Shaping a nanobody against an ABM domain

The site on this ABM domain-containing protein, from a Caldilineaceae bacterium, posed a mixed chemical problem. Its helices and strands set nonpolar patches beside histidines and charged groups, so a binder had to cover the former without leaving the latter buried and unpaired.

Target sequence: MAWSTVVEFVHEYIVRDEARGRFELTFGPGGAWSNLFTRAAGFRGITVLRDKHTPQRFLTIEVWDSEEVRAAALHDHATAYAELEASLHPWIESSAAIGVFGIVNEATVRPPGSPRRRSADGTRGGRRPPHA

Starting nanobody: QVQLQESGGGLVQAGGSLRLSCAASGTIFSYFPFGWYRQAPGKERELVASISRDGSTYYADSVKGRFTISRDNAKNTVYLQMNSLKPEDTAVYYCAVLLGLFYGGRPEALYWGQGTQVTVSS

Computed backbone of the complex, before any changes:
């Protein structure tokens, strides 16, 4: 199956300093956000990134089967989503929808945890989906 | 599944007023924020006003003091009262269901209406 059939929704959040840990837990395993959408038809996953240099800044990357499937899921779970959003609102200084994206199938990935020979080329590292 | 129907647009002289209405179908009206956007010919669509679930409002600087957004949950309807209209307010006005926390940032529009034309003559 090609990943090009899924869509990714990217949002930015500026989270109040005292709420960063709670924000992260909400999107983690067992968190309220994750629990809501784990059961939603067509939801594929979420990645949460914390800016290493501006710790209040986060990106969330939601993966869904399509834009239409996501809209239907949000509609079907509207009451629970409204409650979740209200619980997050006091933690958030600001947020912005960044965009809707498709995955480009070609990527360069080096698996983490492998010992690396010292060389001029020691600058890359990270985890990405396998090449398609 | 959610349908948004705008009405109340038309032709009005500068200085006049119009009230736009947006009727939302579906049972989830009270759970989402709403916004009014406008798009003039050759320009990008811009958010002019939004209202949260709790009634908090936001206005673009170009319409502050002249436009008022409100909601009536019993009628599943959002309104935009537009006073002191100017020729530069001429645009197609769109109602939208919004996602996310909004304030002065860029919310996500989940559903759009078909739009209603507002024309302000000098």
């Amino acid at each position: 199956m090609a990943w090009s059939t899924v869509v990714e929704f990217v949002h930015e959040y500026i989270v109040r300093d005292e709420a960063r840990g709670r924000f992260e837990l909400t999107f983690g395993p067992g968190g309220a956000w994750s629990n809501l959408f784990t059961r939603a038809a067509g939801f594929r996953g979420i990645t949460v990134l914390r800016d290493k240099h501006t710790p209040q800044r986060f990106l969330t990357i939601e993966v869904w089967d399509s834009e239409e499937v996501r809209a239907a899921a949000l509609h079907d779970h509207a009451t629970a989503y409204a409650e979740l959003e209200a619980s997050l609102h006091p933690w958030i200084e600001s947020s912005a929808a960044i965009g809707v994206f498709g995955i480009v199938n070609e990527a360069t990935v080096r698996p983490p945890g492998s010992p690396r020979r010292r060389s001029a080329d020691g600058t890359r590292g990270g985890r990405r989906p396998p090449h398609a | 599944q959610v349908q948004l129907q705008e009405s109340g647009g038309g032709l009005v002289q500068a200085g006049g007023s119009l009230r736009l209405s947006c009727a939302a179908s579906g049972t989830i009206f009270s759970y989402f924020p709403f916004g009014w956007y406008r798009q003039a010919p050759g320009k990008e669509r811009e958010l002019v006003a939004s209202i949260s679930r709790d009634g908090s409002t936001y206005y673009a600087d170009s319409v502050k003091g002249r436009f008022t957004i409100s909601r009536d949950n019993a009628k599943n309807t959002v309104y935009l009262q537009m006073n002191s209209l100017k020729p530069e307010d001429t645009a197609v006005y769109y109602c939208a269901v919004l996602l996310g926390l909004f304030y002065g940032g860029r919310p996500e529009a989940l559903y759009w209406g078909q739009g209603t034309q507002v024309t302000v003559s000098s």

All structures and changes in binding reported here were predicted, not measured. Numbering is sequential along each chain rather than by an antibody scheme, and every mutation was in the binder.

1. L101Y left predicted binding about level with the starting design, and was not kept. In CDR3, Leu101 had packed against target Glu85 and Ile92 and made a backbone hydrogen bond to Ser95. Tyrosine retained only the Glu85 contact, and binder Tyr31 lost target Ala82. The contacts did not explain why these losses cost so little.

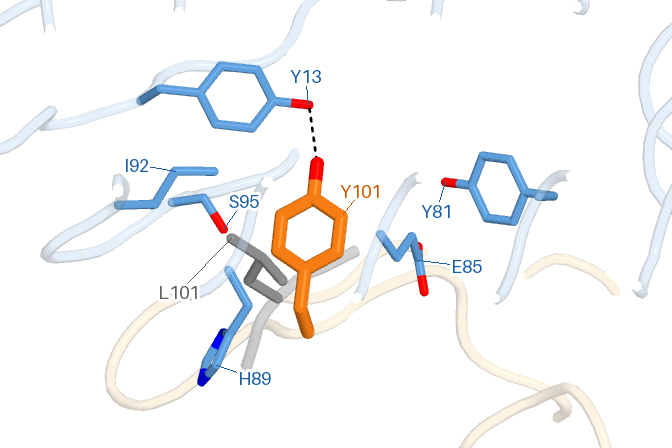
L101Y near target Glu85, Ile92 and Ser95, with the old side chain gray, the new one orange and target residues blue. In every panel, a dashed line is a polar contact in that particular model; the text goes by what most predictions agree on, which may be fewer bonds.

2. With E108N, predicted affinity fell far below that of the best design so far. Glu108, in CDR3, had formed a salt bridge with target Arg70 and a hydrogen bond to His11. The variant could not be placed reliably, perhaps because the shorter, neutral asparagine could not serve both partners.

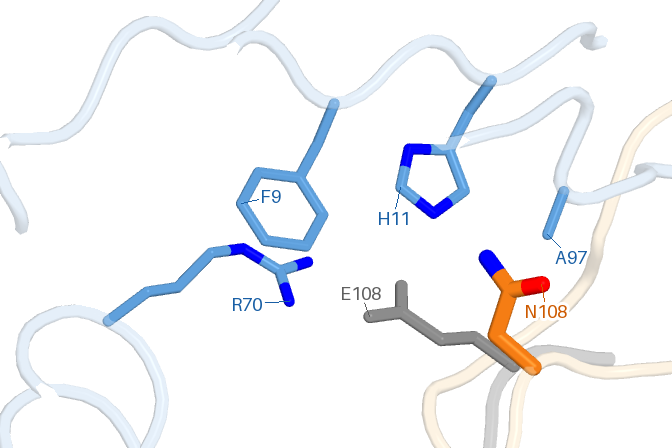
E108N, overlaid on the earlier pose, beside target His11 and Arg70.

3. The F32L+G100Y variant, modelled with the target, seemed a far weaker binder. Phe32 in CDR1 had rested on target Ala78, while the backbone of Gly100 in CDR3 had hydrogen-bonded to target Glu85. No dependable complex emerged. Either losing the ring or crowding the glycine's position could have been responsible.

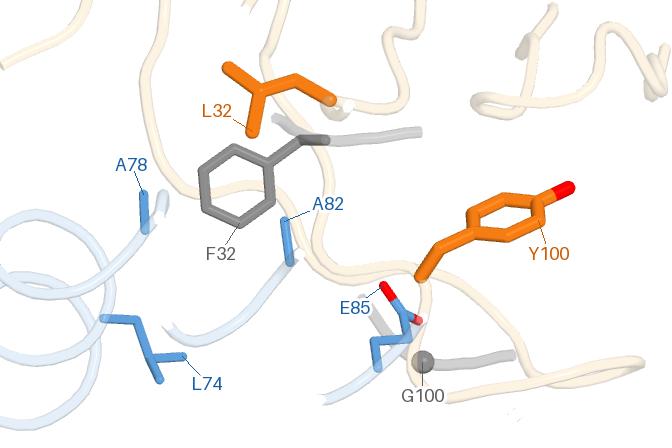
F32L+G100Y with target Leu74, Ala78, Ala82 and Glu85.

4. Built into the best design so far, Y31F+F32Y greatly loosened predicted binding. Tyr31 in CDR1 had covered target Ala78, Thr79 and Ala82, with binder Phe32 sharing Ala78. In effect, one hydroxyl moved to the neighbouring ring, yet the binder's placement became uncertain. Its removal and its addition could not be judged separately.

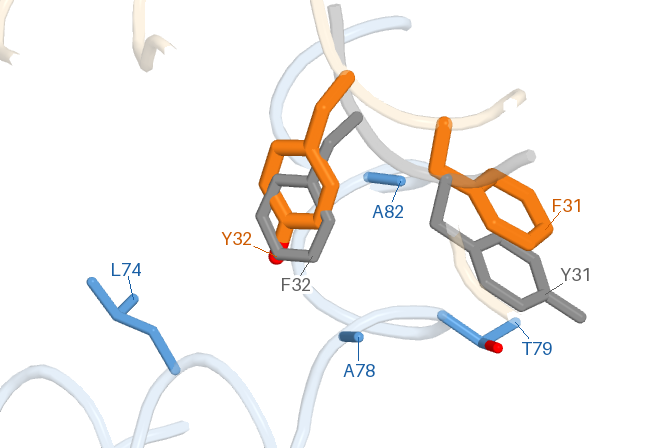
Y31F+F32Y with target Leu74, Ala78, Thr79 and Ala82.

5. For Y111M, computed binding deteriorated. Tyr111 in CDR3 had only grazed target Ala71 and His75, and methionine found no lasting contact. The binder shifted: its Tyr103 gained target Phe9 and His11, but its Ile28 left target His75, and its Gly100 and Leu101 left target Glu85. A marginal residue had apparently helped to set the binder's orientation.

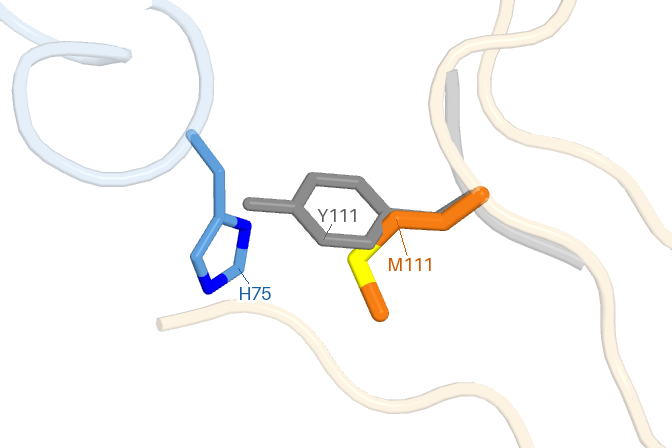
Y111M near target His75, with the old binder overlaid on the new pose.

6. Predicted affinity was sharply diminished by E108V. Valine could offer neither glutamate's charge to target Arg70 nor its hydrogen bond to His11, and no convincing binding mode remained. A nonpolar side chain probably left both polar groups unsatisfied.

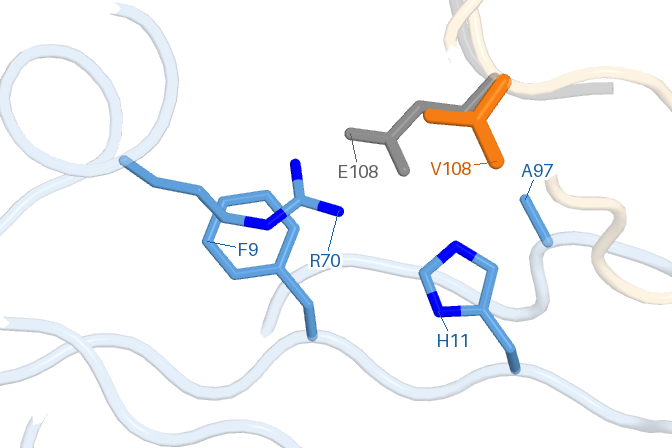
E108V, overlaid on the earlier pose, beside target Phe9, His11 and Arg70.

7. The F32L variant appeared, in the model, to bind far more weakly. With leucine replacing the ring that had lain against target Ala78, the binder had no well-defined position. This mutation from trial 3 was therefore damaging alone, suggesting that a broad, flat side chain suited the helix better than a branched one.

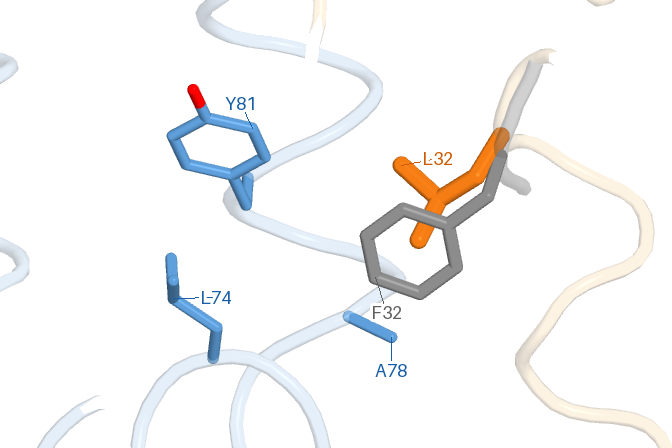
F32L, overlaid on the earlier pose, near target Leu74, Ala78 and Tyr81.

8. Introducing L99E severely weakened predicted binding. Leu99 in CDR3 had made a hydrophobic contact with target Leu74, whereas the glutamate variant gave no trustworthy complex. Stripping water from a carboxylate to press it against leucine was probably too costly, even with target Arg70 nearby.

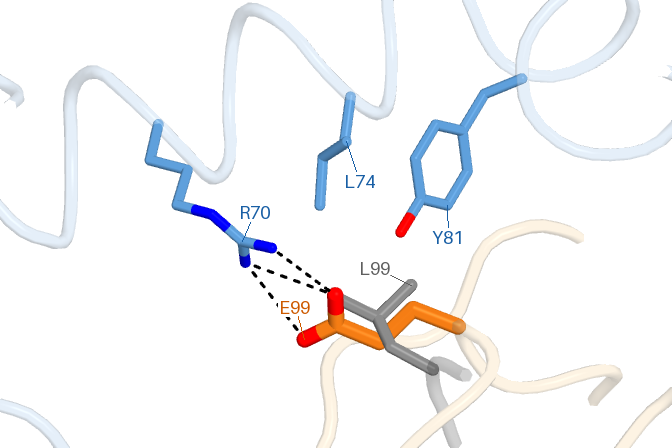
L99E with target Arg70, Leu74 and Tyr81.

9. With R106Y, modelled binding deteriorated greatly. Arg106 in CDR3 had paired its backbone with that of target Ala97 and made further hydrogen bonds to the backbone of Ala97 and Ile98. The variant's placement was unresolved. A rigid tyrosine ring presumably could not reproduce arginine's flexible reach and multiple hydrogen-bond donors along this strand.

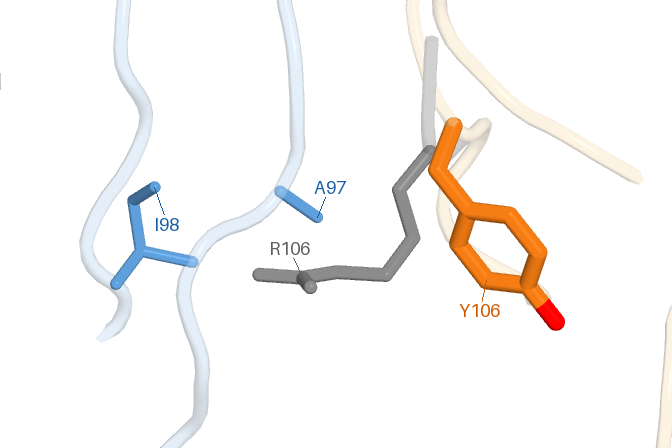
R106Y beside target Ala97 and Ile98.

10. Expected affinity after E108I was far lower than that of the best design so far. Isoleucine brought more nonpolar surface than valine but still nothing to pair with target His11 or Arg70, and again no reliable arrangement was found. Extra bulk seemed no substitute for glutamate's polar bonds.

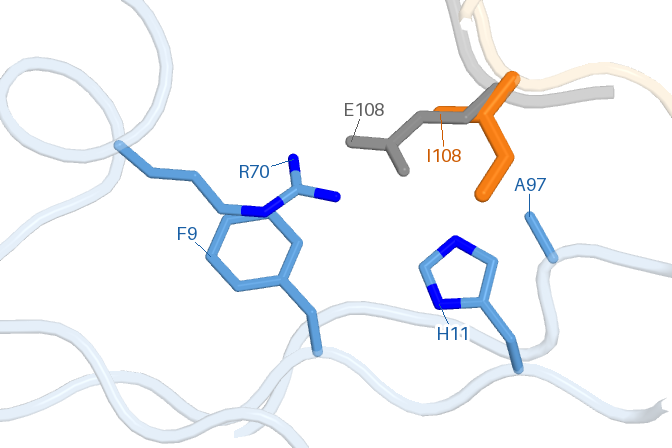
E108I, overlaid on the earlier pose, near target His11, Arg70 and Ala97.

11. Modelled in the complex, L110K looked a much weaker binder. Leu110 in CDR3 had nestled against target Ala71 and Leu74, but the lysine variant could not be positioned with confidence. As at binder position 99, a charge probably fitted poorly on this nonpolar patch, and target Arg70 may have added repulsion.

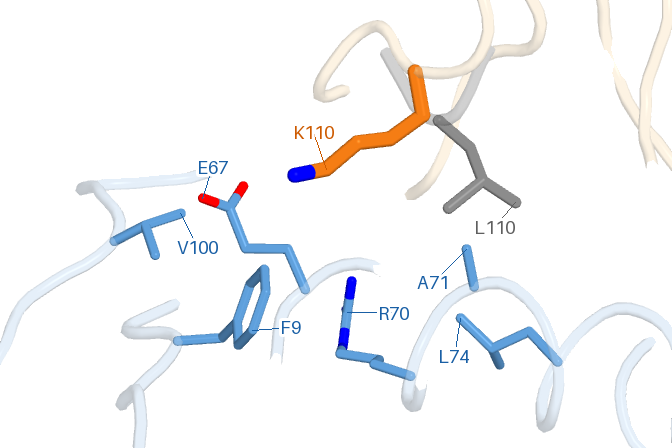
L110K, overlaid on the earlier pose, near target Arg70, Ala71 and Leu74.

12. Introduced together, R106T+E108L drastically loosened computed binding. The pair removed both the arginine that reached the backbone of target Ala97 and Ile98 and the glutamate that held target His11 and Arg70, leaving no credible complex. Earlier results suggested that losing binder Glu108 would have sufficed, so threonine's own effect remained unknown.

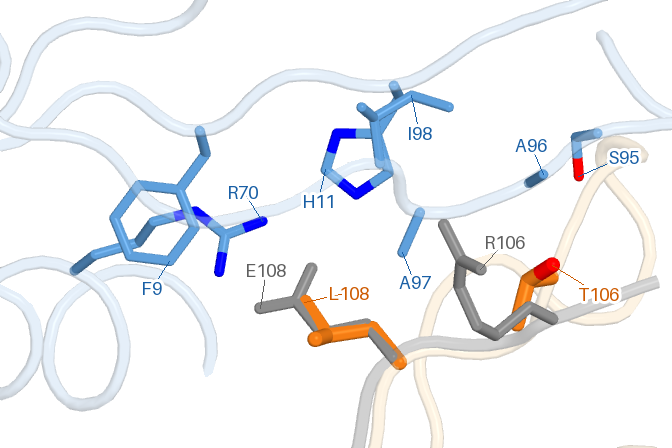
R106T+E108L, overlaid on the earlier pose, with target His11, Arg70, Ala97 and Ile98.

13. For Y111D, predicted binding improved, and this variant replaced the starting sequence as the best design so far. Where tyrosine had merely brushed target His75, aspartate packed against it and formed a hydrogen bond, a plausible source of the gain. Binder Leu110 also reached His75, and binder Tyr103 met target Ile92. In exchange, binder Ile28 lost His75, and binder Leu101 lost target Glu85 and Ile92.

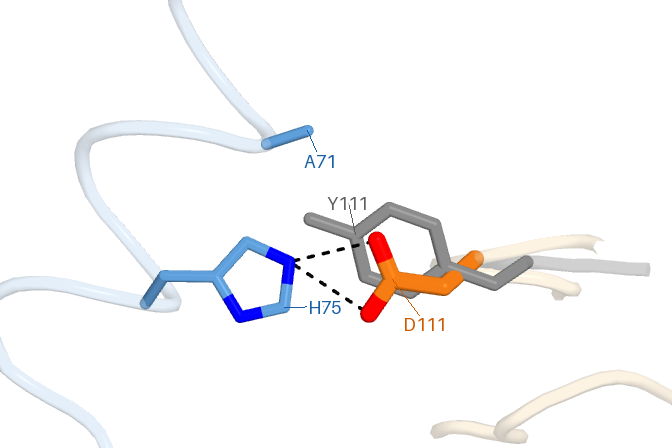
Y111D beside target Ala71 and His75.

14. Predicted affinity dropped steeply with D111L, so Asp111 stayed. Leucine made no persistent contact, and both it and binder Leu110 were left without target His75. Since leucine and aspartate branch alike, the polar bond to histidine seemed to matter more than shape, consistent with methionine's poor showing there.

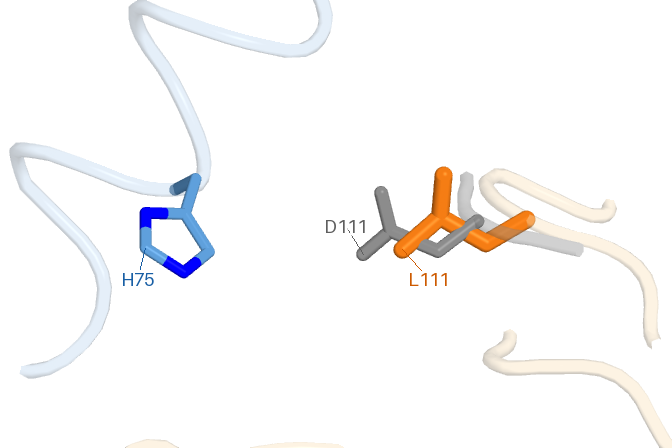
D111L beside target His75.

15. The F32W+Y103P variant seemed a stronger binder when modelled, and both mutations were carried forward. Phe32 had touched only target Ala78, whereas tryptophan's larger ring system spanned Leu74, His75 and Ala78 and hydrogen-bonded to His75. In CDR3, Tyr103 had bonded to the backbone of target Glu85 and leaned on His89, Ile92 and Ser95; proline only skimmed His89, Glu93 and Ser94. Binder Thr27 gained packing and a hydrogen bond with target His75, while binder Tyr31 traded target Ala82 for Ala78. Wider coverage of the helix or a stiffer loop could have helped, but neither mutation was tested alone.

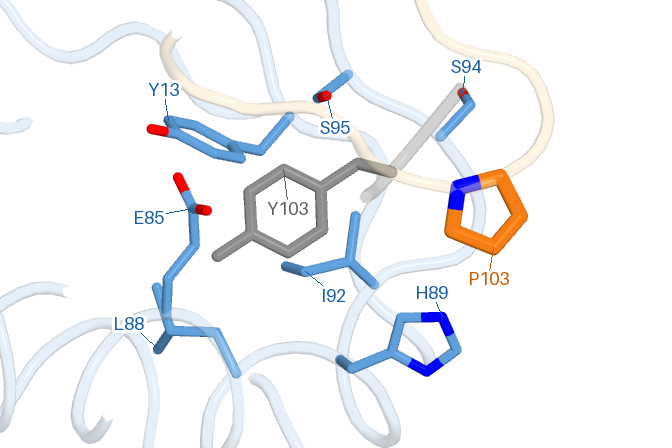
Y103P with target Glu85, His89, Ile92, Ser94 and Ser95.

16. Added to the best design so far, I28Q tightened predicted binding and was kept. Ile28 in CDR1 no longer had a stable partner, while glutamine lay against target Ala78. Its longer side chain may have reached the helix while leaving its polar tip in water.

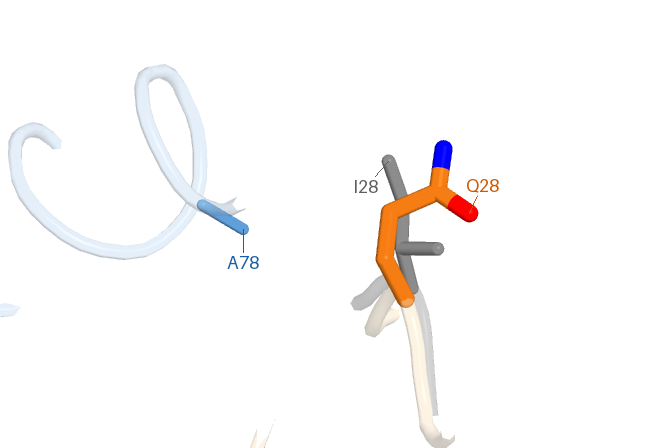
I28Q beside target Ala78.

17. With W32L, computed binding deteriorated severely, so Trp32 was retained. Tryptophan had covered target Leu74, His75, Ala78 and Tyr81 and hydrogen-bonded to His75, whereas the leucine variant had no reliable placement. As in trial 7, leucine probably lacked the breadth for this surface, and it could not supply the hydrogen bond.

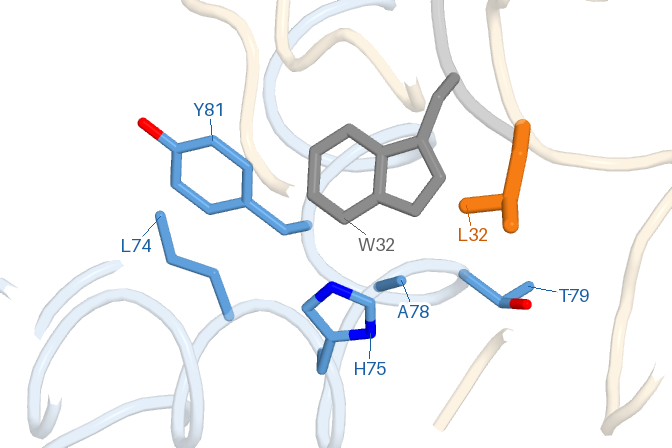
W32L with target Leu74, His75, Ala78 and Tyr81.

The best design overall carried I28Q+F32W+Y103P+Y111D and was predicted to bind far better than the start, with a confidently modelled interface.

Final sequence: QVQLQESGGGLVQAGGSLRLSCAASGTQFSYWPFGWYRQAPGKERELVASISRDGSTYYADSVKGRFTISRDNAKNTVYLQMNSLKPEDTAVYYCAVLLGLFPGGRPEALDWGQGTQVTVSS

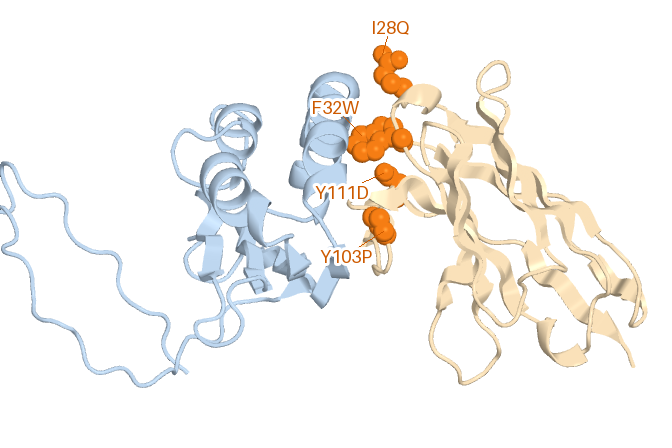
The whole final complex, with the target pale blue, the binder pale orange and side chains that differ from the start as orange spheres.

The predictions favored a binder that covered the target helix around Leu74 and Ala78 with nonpolar side chains: leucines at binder positions 99 and 110, and a broad aromatic at 32, tryptophan in the best design. They also favored polar partners for target His75, notably binder Asp111, joined by Thr27 and Trp32, and a glutamine at binder position 28 to reach target Ala78. Toward the strands, they called for binder Glu108 between target His11 and Arg70, and binder Arg106 along the target backbone at Ala97. Binder Phe102 lay against target Tyr13, Leu88, Ile92 and their neighbours, but was never varied.

The changes to avoid, by these predictions, were charges like those tried at binder positions 99 and 110, neutral replacements for Glu108, tyrosine at 106, leucine at 32, the paired swap of Tyr31 and Phe32, and leucine or methionine at 111.